Client: The target is profilin, with this sequence: MSWQSYIDQSLLGTGQVAKAAIHGMDGSAWATSKGFKVTSDQVLKIVNAFNTGTLAEFYTSGMYIGTETTESGTEQEIKYKFIKQNGKAFYVKEGDTGACIFKTNTCLIIAVYEDGMQAGNCNDVVEKLGEYLLECNF

The starting minibinder is: MSERDRILERFNRLMRRLAREEREAAAAGDAERQEEIFEKVARAMREWFRENRELRERERRKKQ

The two are predicted to dock like this:
């Protein structure tokens, strides 16, 4: 019922996703997994790219998703290489980790896989949930 | 039709039915029904991954 339940049970609960968040088109977080912080600025850049079809910046400069705290206590954004768009989804990678971002009519589903997980399985989970939400008129 | 295609088709039909039921429950304000549908969605996704893992494992064993 709640958006957090989709994170916990339909994304993390599959065992194919390490971190996940759902954000509205205005950048605001609707739900997120523990410790995963995707900023509104990061989300708004992704929304703009979906809406305009303008991907050049992502190919040249990468896509930033989430933050981490450095040893010095400073927060840094996590940079991913942009791989491609396929329909309503963006796919990105950084080493053995990566992410899938799916756009519905009202929100973005953002999921990160890590070591021991396969990109394709993460992508499948996100895409199936996203398609379900679209069928629900979200 | 392959076994993989049958598994996917069955899953897609189930998910489309659950989406219709969710829209109807939301329109009716039936929160208990929405919770039931949510649990069915979560279970369906886990079962789909389980079936695909088993299929890949059988295919891998036939290639040794």
């Amino acid at each position: 019922m709640s958006w957090q339940s989709y994170i916990d049970q339909s994304l993390l609960g599959t065992g194919q996703v390490a971190k996940a968040a759902i954000h509205g088109m205005d950048g605001s977080a609707w739900a997120t997994s523990k410790g995963f912080k995707v900023t509104s600025d990061q989300v708004l850049k992704i929304v703009n790219a979906f809406n305009t079809g303008t991907l050049a910046e992502f190919y040249t400069s990468g896509m930033y998703i989430g933050t981490e705290t450095t040893e010095s206590g400073t927060e840094q954004e996590i940079k991913y290489k942009f791989i491609k768009q396929n329909g309503k989804a963006f796919y990105v990678k950084e080493g053995d980790t990566g992410a899938c971002i799916f756009k519905t009519n009202t929100c973005l589903i953002i999921a990160v896989y890590e070591d021991g997980m396969q990109a394709g399985n993460c992508n499948d989970v996100v895409e199936k949930l996203g398609e379900y939400l679209l069928e629900c008129n979200f | 039709m392959s076994e993989r295609d049958r598994i996917l088709e069955r899953f897609n039909r189930l998910m489309r039915r659950l989406a219709r039921e969710e829209r109807e429950a939301a329109a009716a304000g039936d929160a208990e029904r929405q919770e039931e549908i949510f649990e069915k969605v979560a279970r369906a996704m886990r079962e789909w991954f389980r079936e695909n893992r088993e299929l890949r494992e059988r295919e891998r064993r036939k290639k040794q």

Consultant: All the structures and binding effects we discuss are predicted by computation, not measured in a laboratory.

Client: What happens when the first candidate changes the binder's Glu22 to Asp and Ala42 to Leu?

Consultant: Predicted binding is much weaker, and the starting design stays. Glu22, in the binder's first helix, rests against profilin's Cys136, while Ala42, in the second, grazes profilin's Gln9 and Ser10. The mutant has no reliable placement on the target, so its contacts are unknown. Leucine may be too bulky or aspartate too short, but the effects cannot be separated.

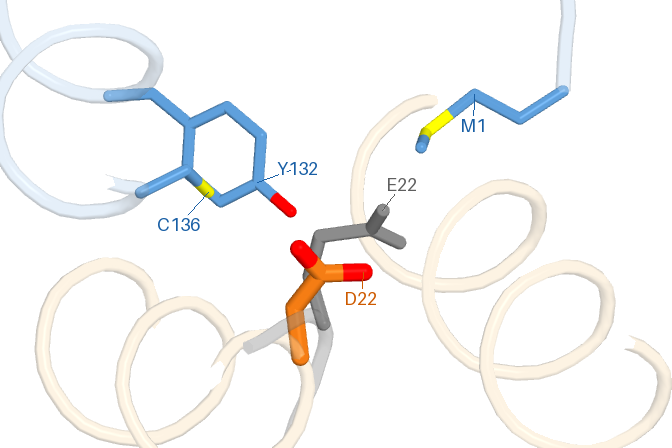
Glu22 to Asp near profilin's Met1, Tyr132 and Cys136, with the old side chain gray, the new one orange and target residues blue. Here and below, any dashes link polar atoms that lie close in one sampled model; the text goes by what most predictions agree on, which may be fewer bonds.

Client: What about Ala31 to Ser with Glu35 to Ile?

Consultant: It ranks about level with the starting design, which is kept. Position 31 makes no lasting contact with either side chain. Ile35 lies against profilin's Met1, which the glutamate only brushed, but this hydrophobic contact at the target's chain end brings no evident gain.

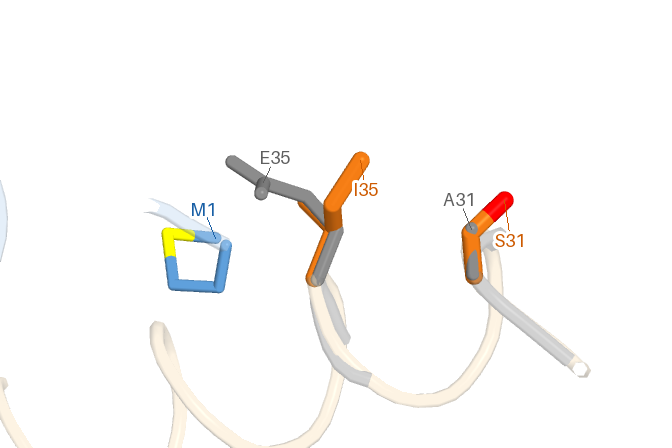
Glu35 to Ile and Ala31 to Ser, with profilin's Met1.

Client: And Phe38 to Tyr with Val41 to Ala?

Consultant: This candidate ranks lower and is dropped. Phe38, in the second helix, covers profilin's Ser5, Tyr6 and Gln9, whereas tyrosine keeps Tyr6 and trades the others for Met1. Ala41 still meets profilin's Tyr132, with less hydrophobic surface than valine offers. Either change could be responsible, and new contacts elsewhere, including a hydrogen bond from binder Arg46 to the target's Gln9 backbone, do not compensate.

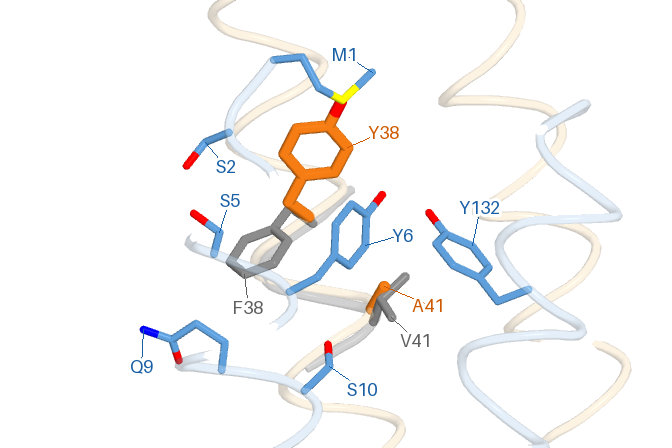
Phe38 to Tyr and Val41 to Ala, with target residues including Ser5, Tyr6, Gln9 and Tyr132.

Client: How do Arg23 to Tyr and Arg56 to His fare?

Consultant: Together they are predicted to destabilize the complex, so neither is kept. Arg23, in the first helix, hydrogen-bonds to the backbone of profilin's Glu135 and leans on Cys136. Tyrosine gives up both and touches the target's Asn137 instead. His56 loses only a faint contact with profilin's Asn121, so position 23 is the likelier cause: arginine is well suited to reaching a backbone carbonyl at the end of a helix.

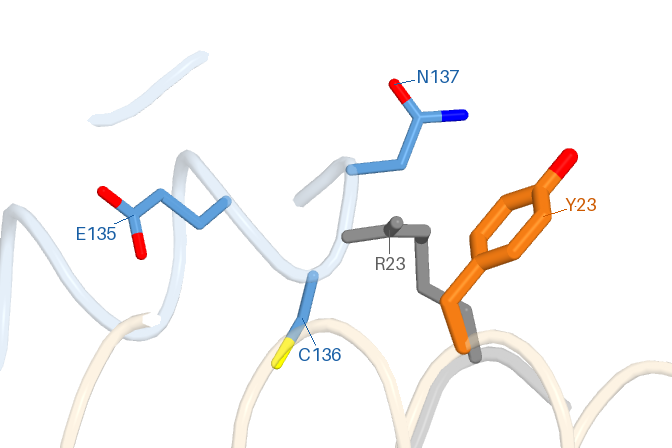
Arg23 to Tyr beside profilin's Glu135, Cys136 and Asn137.

Client: What does Ala19 to Lys do alone?

Consultant: The candidate ranks far lower and is discarded. Ala19, in the first helix, nestles against profilin's Tyr132 and Glu135. With lysine, no dependable bound arrangement emerges. A positive charge near a glutamate might look attractive, but the likely explanation is that the helices approach too closely here for a long side chain.

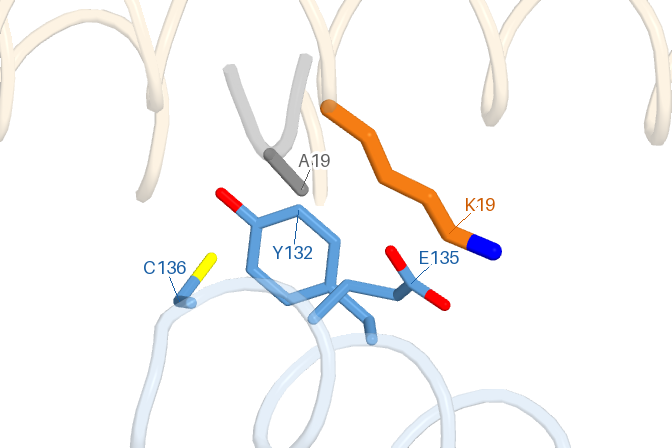
Ala19 to Lys beside profilin's Tyr132, Glu135 and Cys136.

Client: What comes of Arg46 to Gln with Trp48 to Tyr?

Consultant: Predicted binding is much stronger, and this becomes the best design so far. Both positions lie in the second helix. Arg46 only skimmed profilin's Gln9 and Gly13, whereas Gln46 hydrogen-bonds to the Gln9 backbone and settles against Gly13. A shorter, neutral amide plausibly fits better where glycine leaves the backbone exposed. Tyr48 keeps tryptophan's contact with profilin's Lys128 but gives up Asp124. Elsewhere, binder Glu35 gains a hydrogen bond to the target's Met1 backbone, and binder Phe49 leaves the target's Asn121. The credit belongs to the pair, and both mutations carry forward.

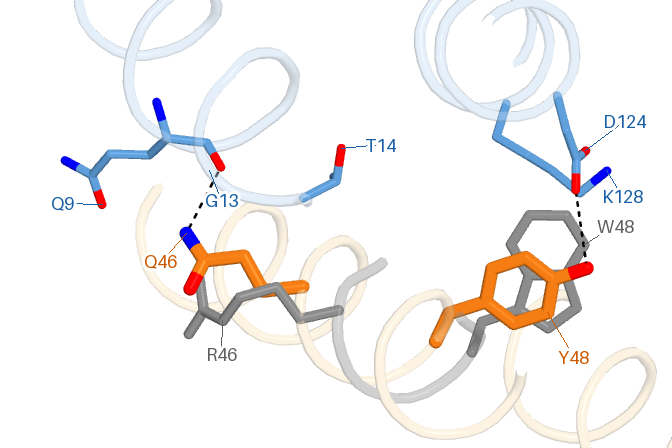
Arg46 to Gln and Trp48 to Tyr, with profilin's Gln9, Gly13, Asp124 and Lys128.

Client: On that background, what about Phe11 to Leu?

Consultant: It ranks below the best design so far, so Phe11 stays. Either side chain reaches from the first helix to profilin's Lys128, and binder Phe49 even regains the target's Asn121, so the contacts alone do not explain the drop. An aromatic face may suit lysine's long carbon chain and positive charge better than leucine does.

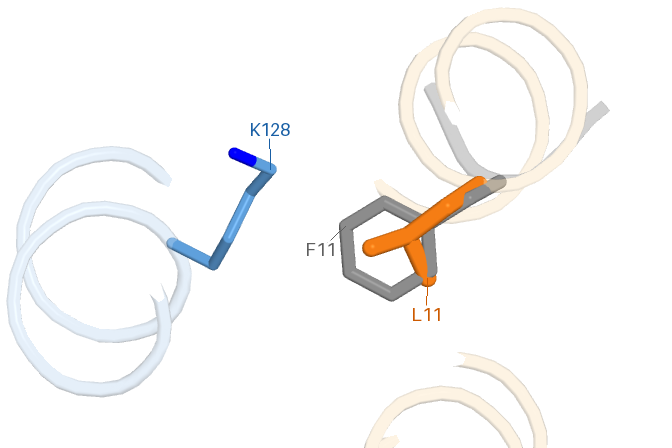
Phe11 to Leu beside profilin's Lys128.

Client: And next door, Asn12 to Tyr?

Consultant: Predicted binding is essentially unchanged, and the mutation is not adopted. Asn12 hardly reaches profilin's Lys128, while tyrosine lies along it and hydrogen-bonds to both Lys128 and Glu131. Binder Glu35, however, loses its bond to the target's Met1. Exposed hydrogen bonds compete with water, which may be why the new ones bring no net gain.

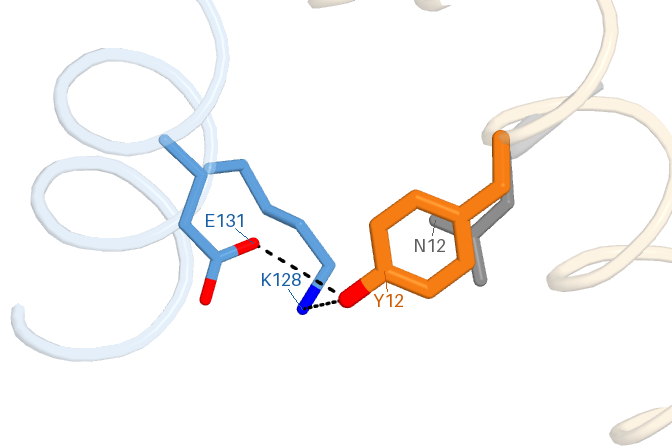
Asn12 to Tyr with profilin's Lys128 and Glu131.

Client: What is the effect of Arg16 to Glu with Leu18 to Ile?

Consultant: They are predicted to destabilize the complex greatly, and both are dropped. In the first helix, Arg16 has a light contact with profilin's Glu135 that glutamate loses, while Ile18 sits more firmly against profilin's Tyr132 than leucine did. Binder Phe38 also shifts from the target's Gln9 toward Ser2, and Glu35 loses its hydrogen bond. Repulsion from Glu135 could contribute, as could isoleucine's poorer fit in a helix, but neither is isolated.

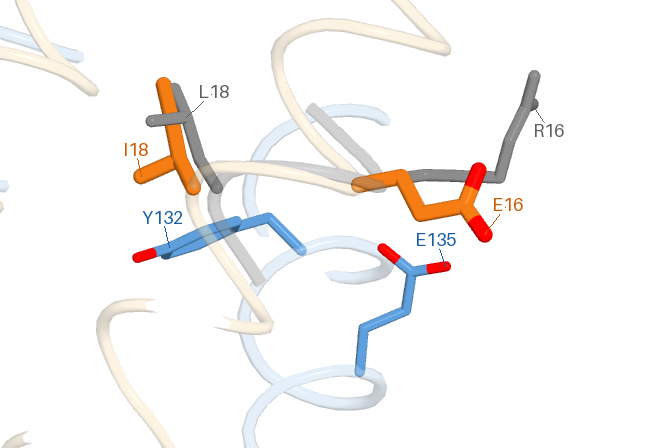
Leu18 to Ile and Arg16 to Glu, with profilin's Tyr132 and Glu135.

Client: How about Phe11 to Met with Glu39 to Pro?

Consultant: Predicted binding is weaker, so the best design so far stands. Met11 still meets profilin's Lys128 but, like leucine, lacks an aromatic ring. Glu39 had no regular contact, and proline just brushes profilin's Gln9 while possibly distorting the second helix. The shift of binder Phe38 and the loss of Glu35's bond recur. Either mutation could account for the decline.

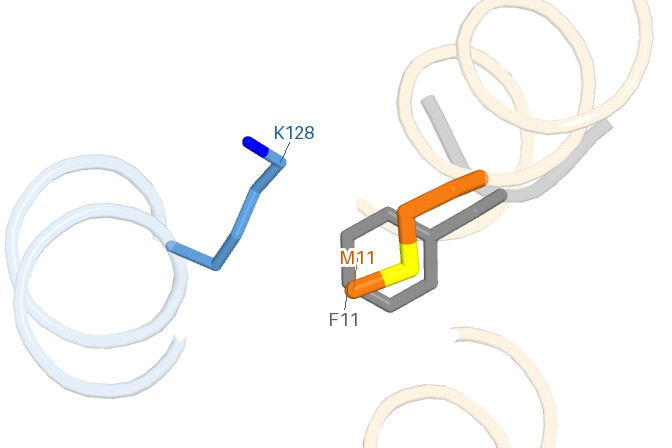
Phe11 to Met beside profilin's Lys128.

Client: What does Phe38 to Met give?

Consultant: It is predicted to stabilize the complex, making this the best design so far. Methionine keeps phenylalanine's contacts with profilin's Ser5 and Tyr6, releases Gln9 and adds Met1 and Ser2. A flexible hydrophobic chain probably follows the target's N-terminal surface better than a rigid ring. The gain comes even though binder Glu35 loses its bond to Met1, suggesting that bond is dispensable. Met38 carries forward.

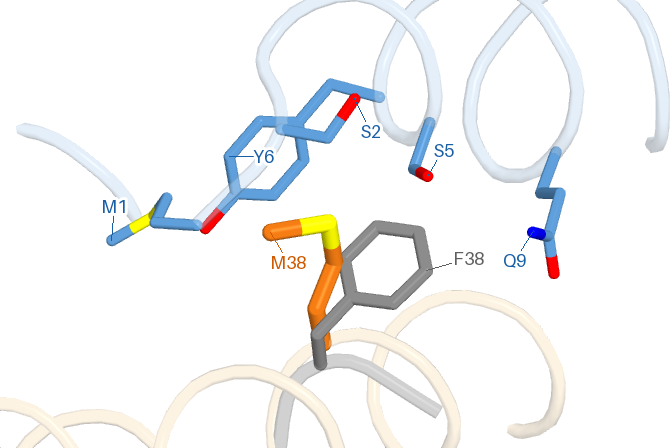
Phe38 to Met among profilin's Met1, Ser2, Ser5, Tyr6 and Gln9.

Client: And Ala31 to Glu?

Consultant: The ranking hardly moves, and Ala31 stays. Like alanine and serine, glutamate at this second-helix position finds no consistent partner on profilin, which probably explains the tolerance.

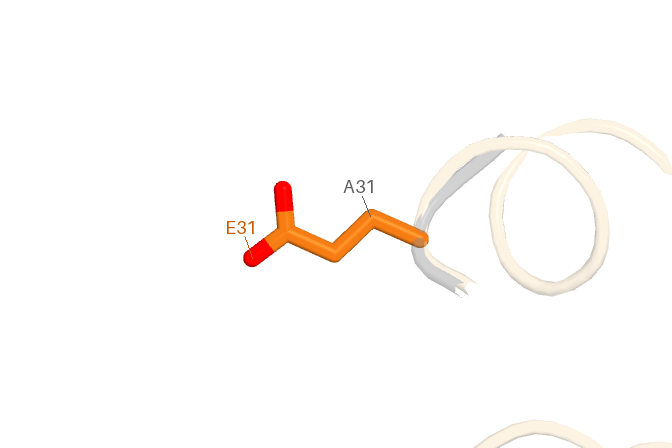
Ala31 to Glu, with no target residue close enough to be drawn.

Client: What about the binder's own Met1 to Gln, with Ile37 to Val?

Consultant: Predicted binding stays about the same, so neither is retained. The binder's first residue remains clear of the interface. At position 37, in the second helix, isoleucine and valine both only skim profilin's Tyr132, so removing a methyl group seems to matter little.

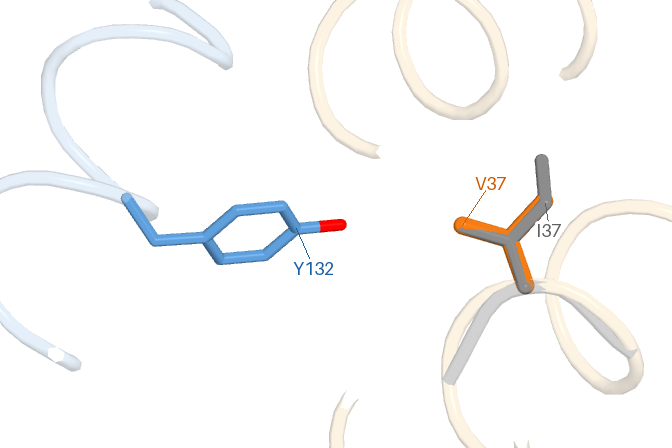
Ile37 to Val near profilin's Tyr132.

Client: How does Ala26 to Leu with Asn52 to Arg do?

Consultant: It ranks on a par with the best design so far and is not adopted. Neither original residue engages the target. Leu26, in the first helix, now touches profilin's Phe138, and Arg52, in the second, forms a salt bridge with profilin's Asp124. Binder Glu22 gains hydrogen bonds to the target's Tyr6 and Tyr132, and the binder's Leu18 backbone also bonds to Tyr132, while Met38 loses profilin's Ser5. The contacts do not explain why these additions yield no advantage.

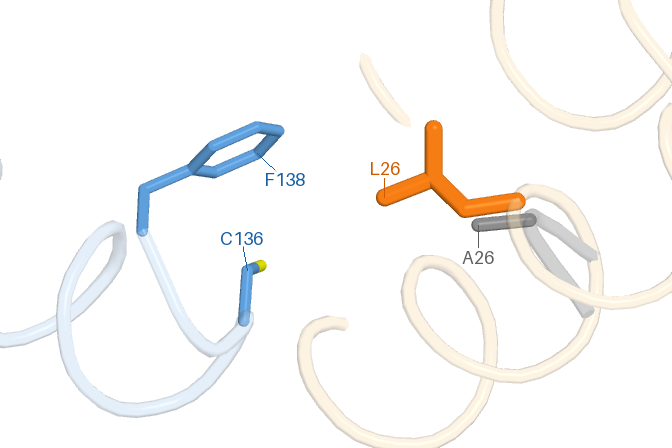
Ala26 to Leu near profilin's Cys136 and Phe138.

Client: And Asn52 to Arg by itself?

Consultant: Again there is no real change in predicted binding, and Asn52 stays. The salt bridge to profilin's Asp124 forms here too, but its attraction may merely repay the cost of shedding water and fixing a long side chain in place.

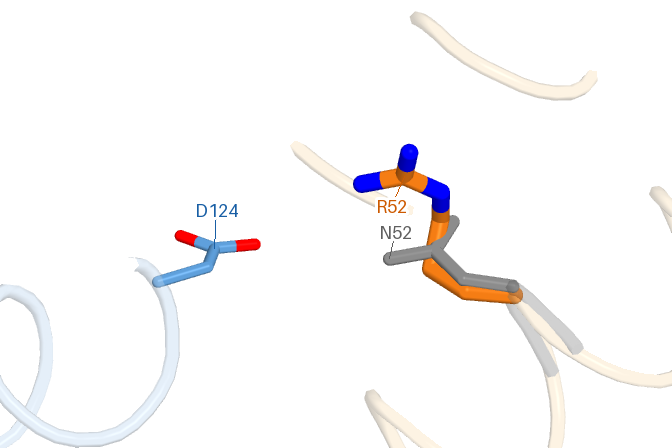
Asn52 to Arg with profilin's Asp124.

Client: What happens with Glu22 to Gln and Phe49 to Leu?

Consultant: The candidate ranks about the same and is not carried forward. Gln22 keeps the contact with profilin's Cys136, suggesting that the charge is not essential. Leu49, in the second helix, holds profilin's Thr14 and Val125 but loses Asp124, which now hydrogen-bonds to binder Tyr48. Binder Gln46 gives up its fit against the target's Gly13 and moves its hydrogen bond from the Gln9 backbone to that of Gly13, while binder Glu35 bonds to profilin's Ser5. These exchanges appear to balance.

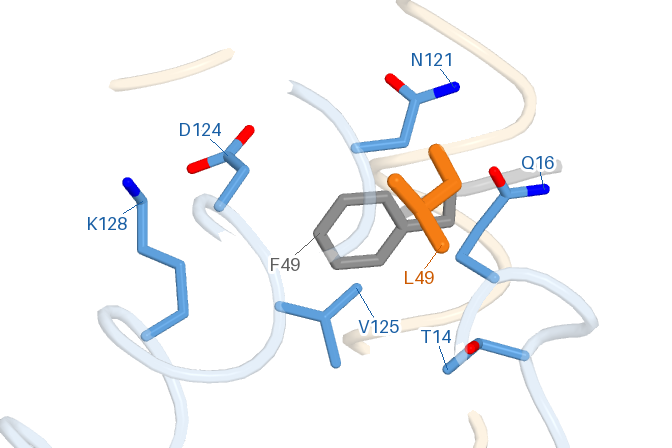
Phe49 to Leu, with target residues including Thr14, Asp124 and Val125.

Client: Which design is best overall?

Consultant: The one carrying Arg46 to Gln, Trp48 to Tyr and Phe38 to Met. It ranks far above the start and has a confidently predicted interface. Its sequence is: MSERDRILERFNRLMRRLAREEREAAAAGDAERQEEIMEKVARAMQEYFRENRELRERERRKKQ

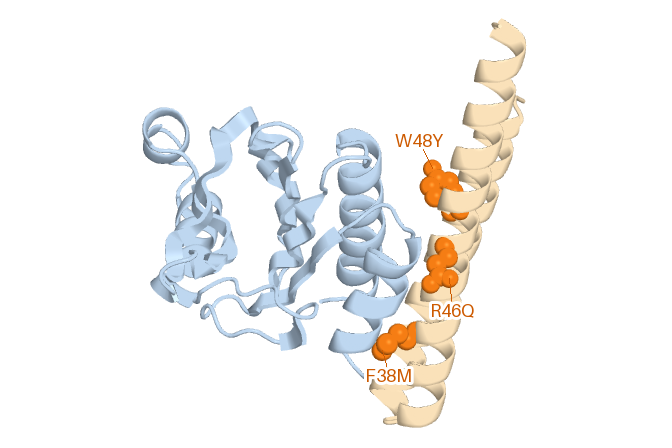
The final complex, with profilin pale blue, the binder pale orange and the side chains that differ from the start as orange spheres.

Client: So what does profilin want from a binder?

Consultant: The predictions favor two helices fitted closely against its terminal helices. From the binder's first helix, they favor an aromatic Phe11 on profilin's Lys128, a small Ala19 against Tyr132 and Glu135, and probably Arg23 reaching the Glu135 backbone. Glutamate or glutamine at position 22 can cover the target's Cys136.

From the second helix, they favor a flexible, hydrophobic Met38 at profilin's N-terminus, and the pairing of Gln46 at the target's Gln9 backbone with Tyr48 on its Lys128. Binder Met15, Val41, Met45 and a hydrophobic residue at 49 complete the surface over profilin's Tyr132, Leu129, Val125 and Thr14, though none was varied alone.

The predictions argue against lysine at binder position 19 and leucine at 11. Combined mutations suggest caution, with less certainty, over bulk at 42, a shorter chain at 22, a negative charge at 16 and proline at 39. Extra contacts at the rim, from positions 12, 26, 35 or 52, bring no predicted gain.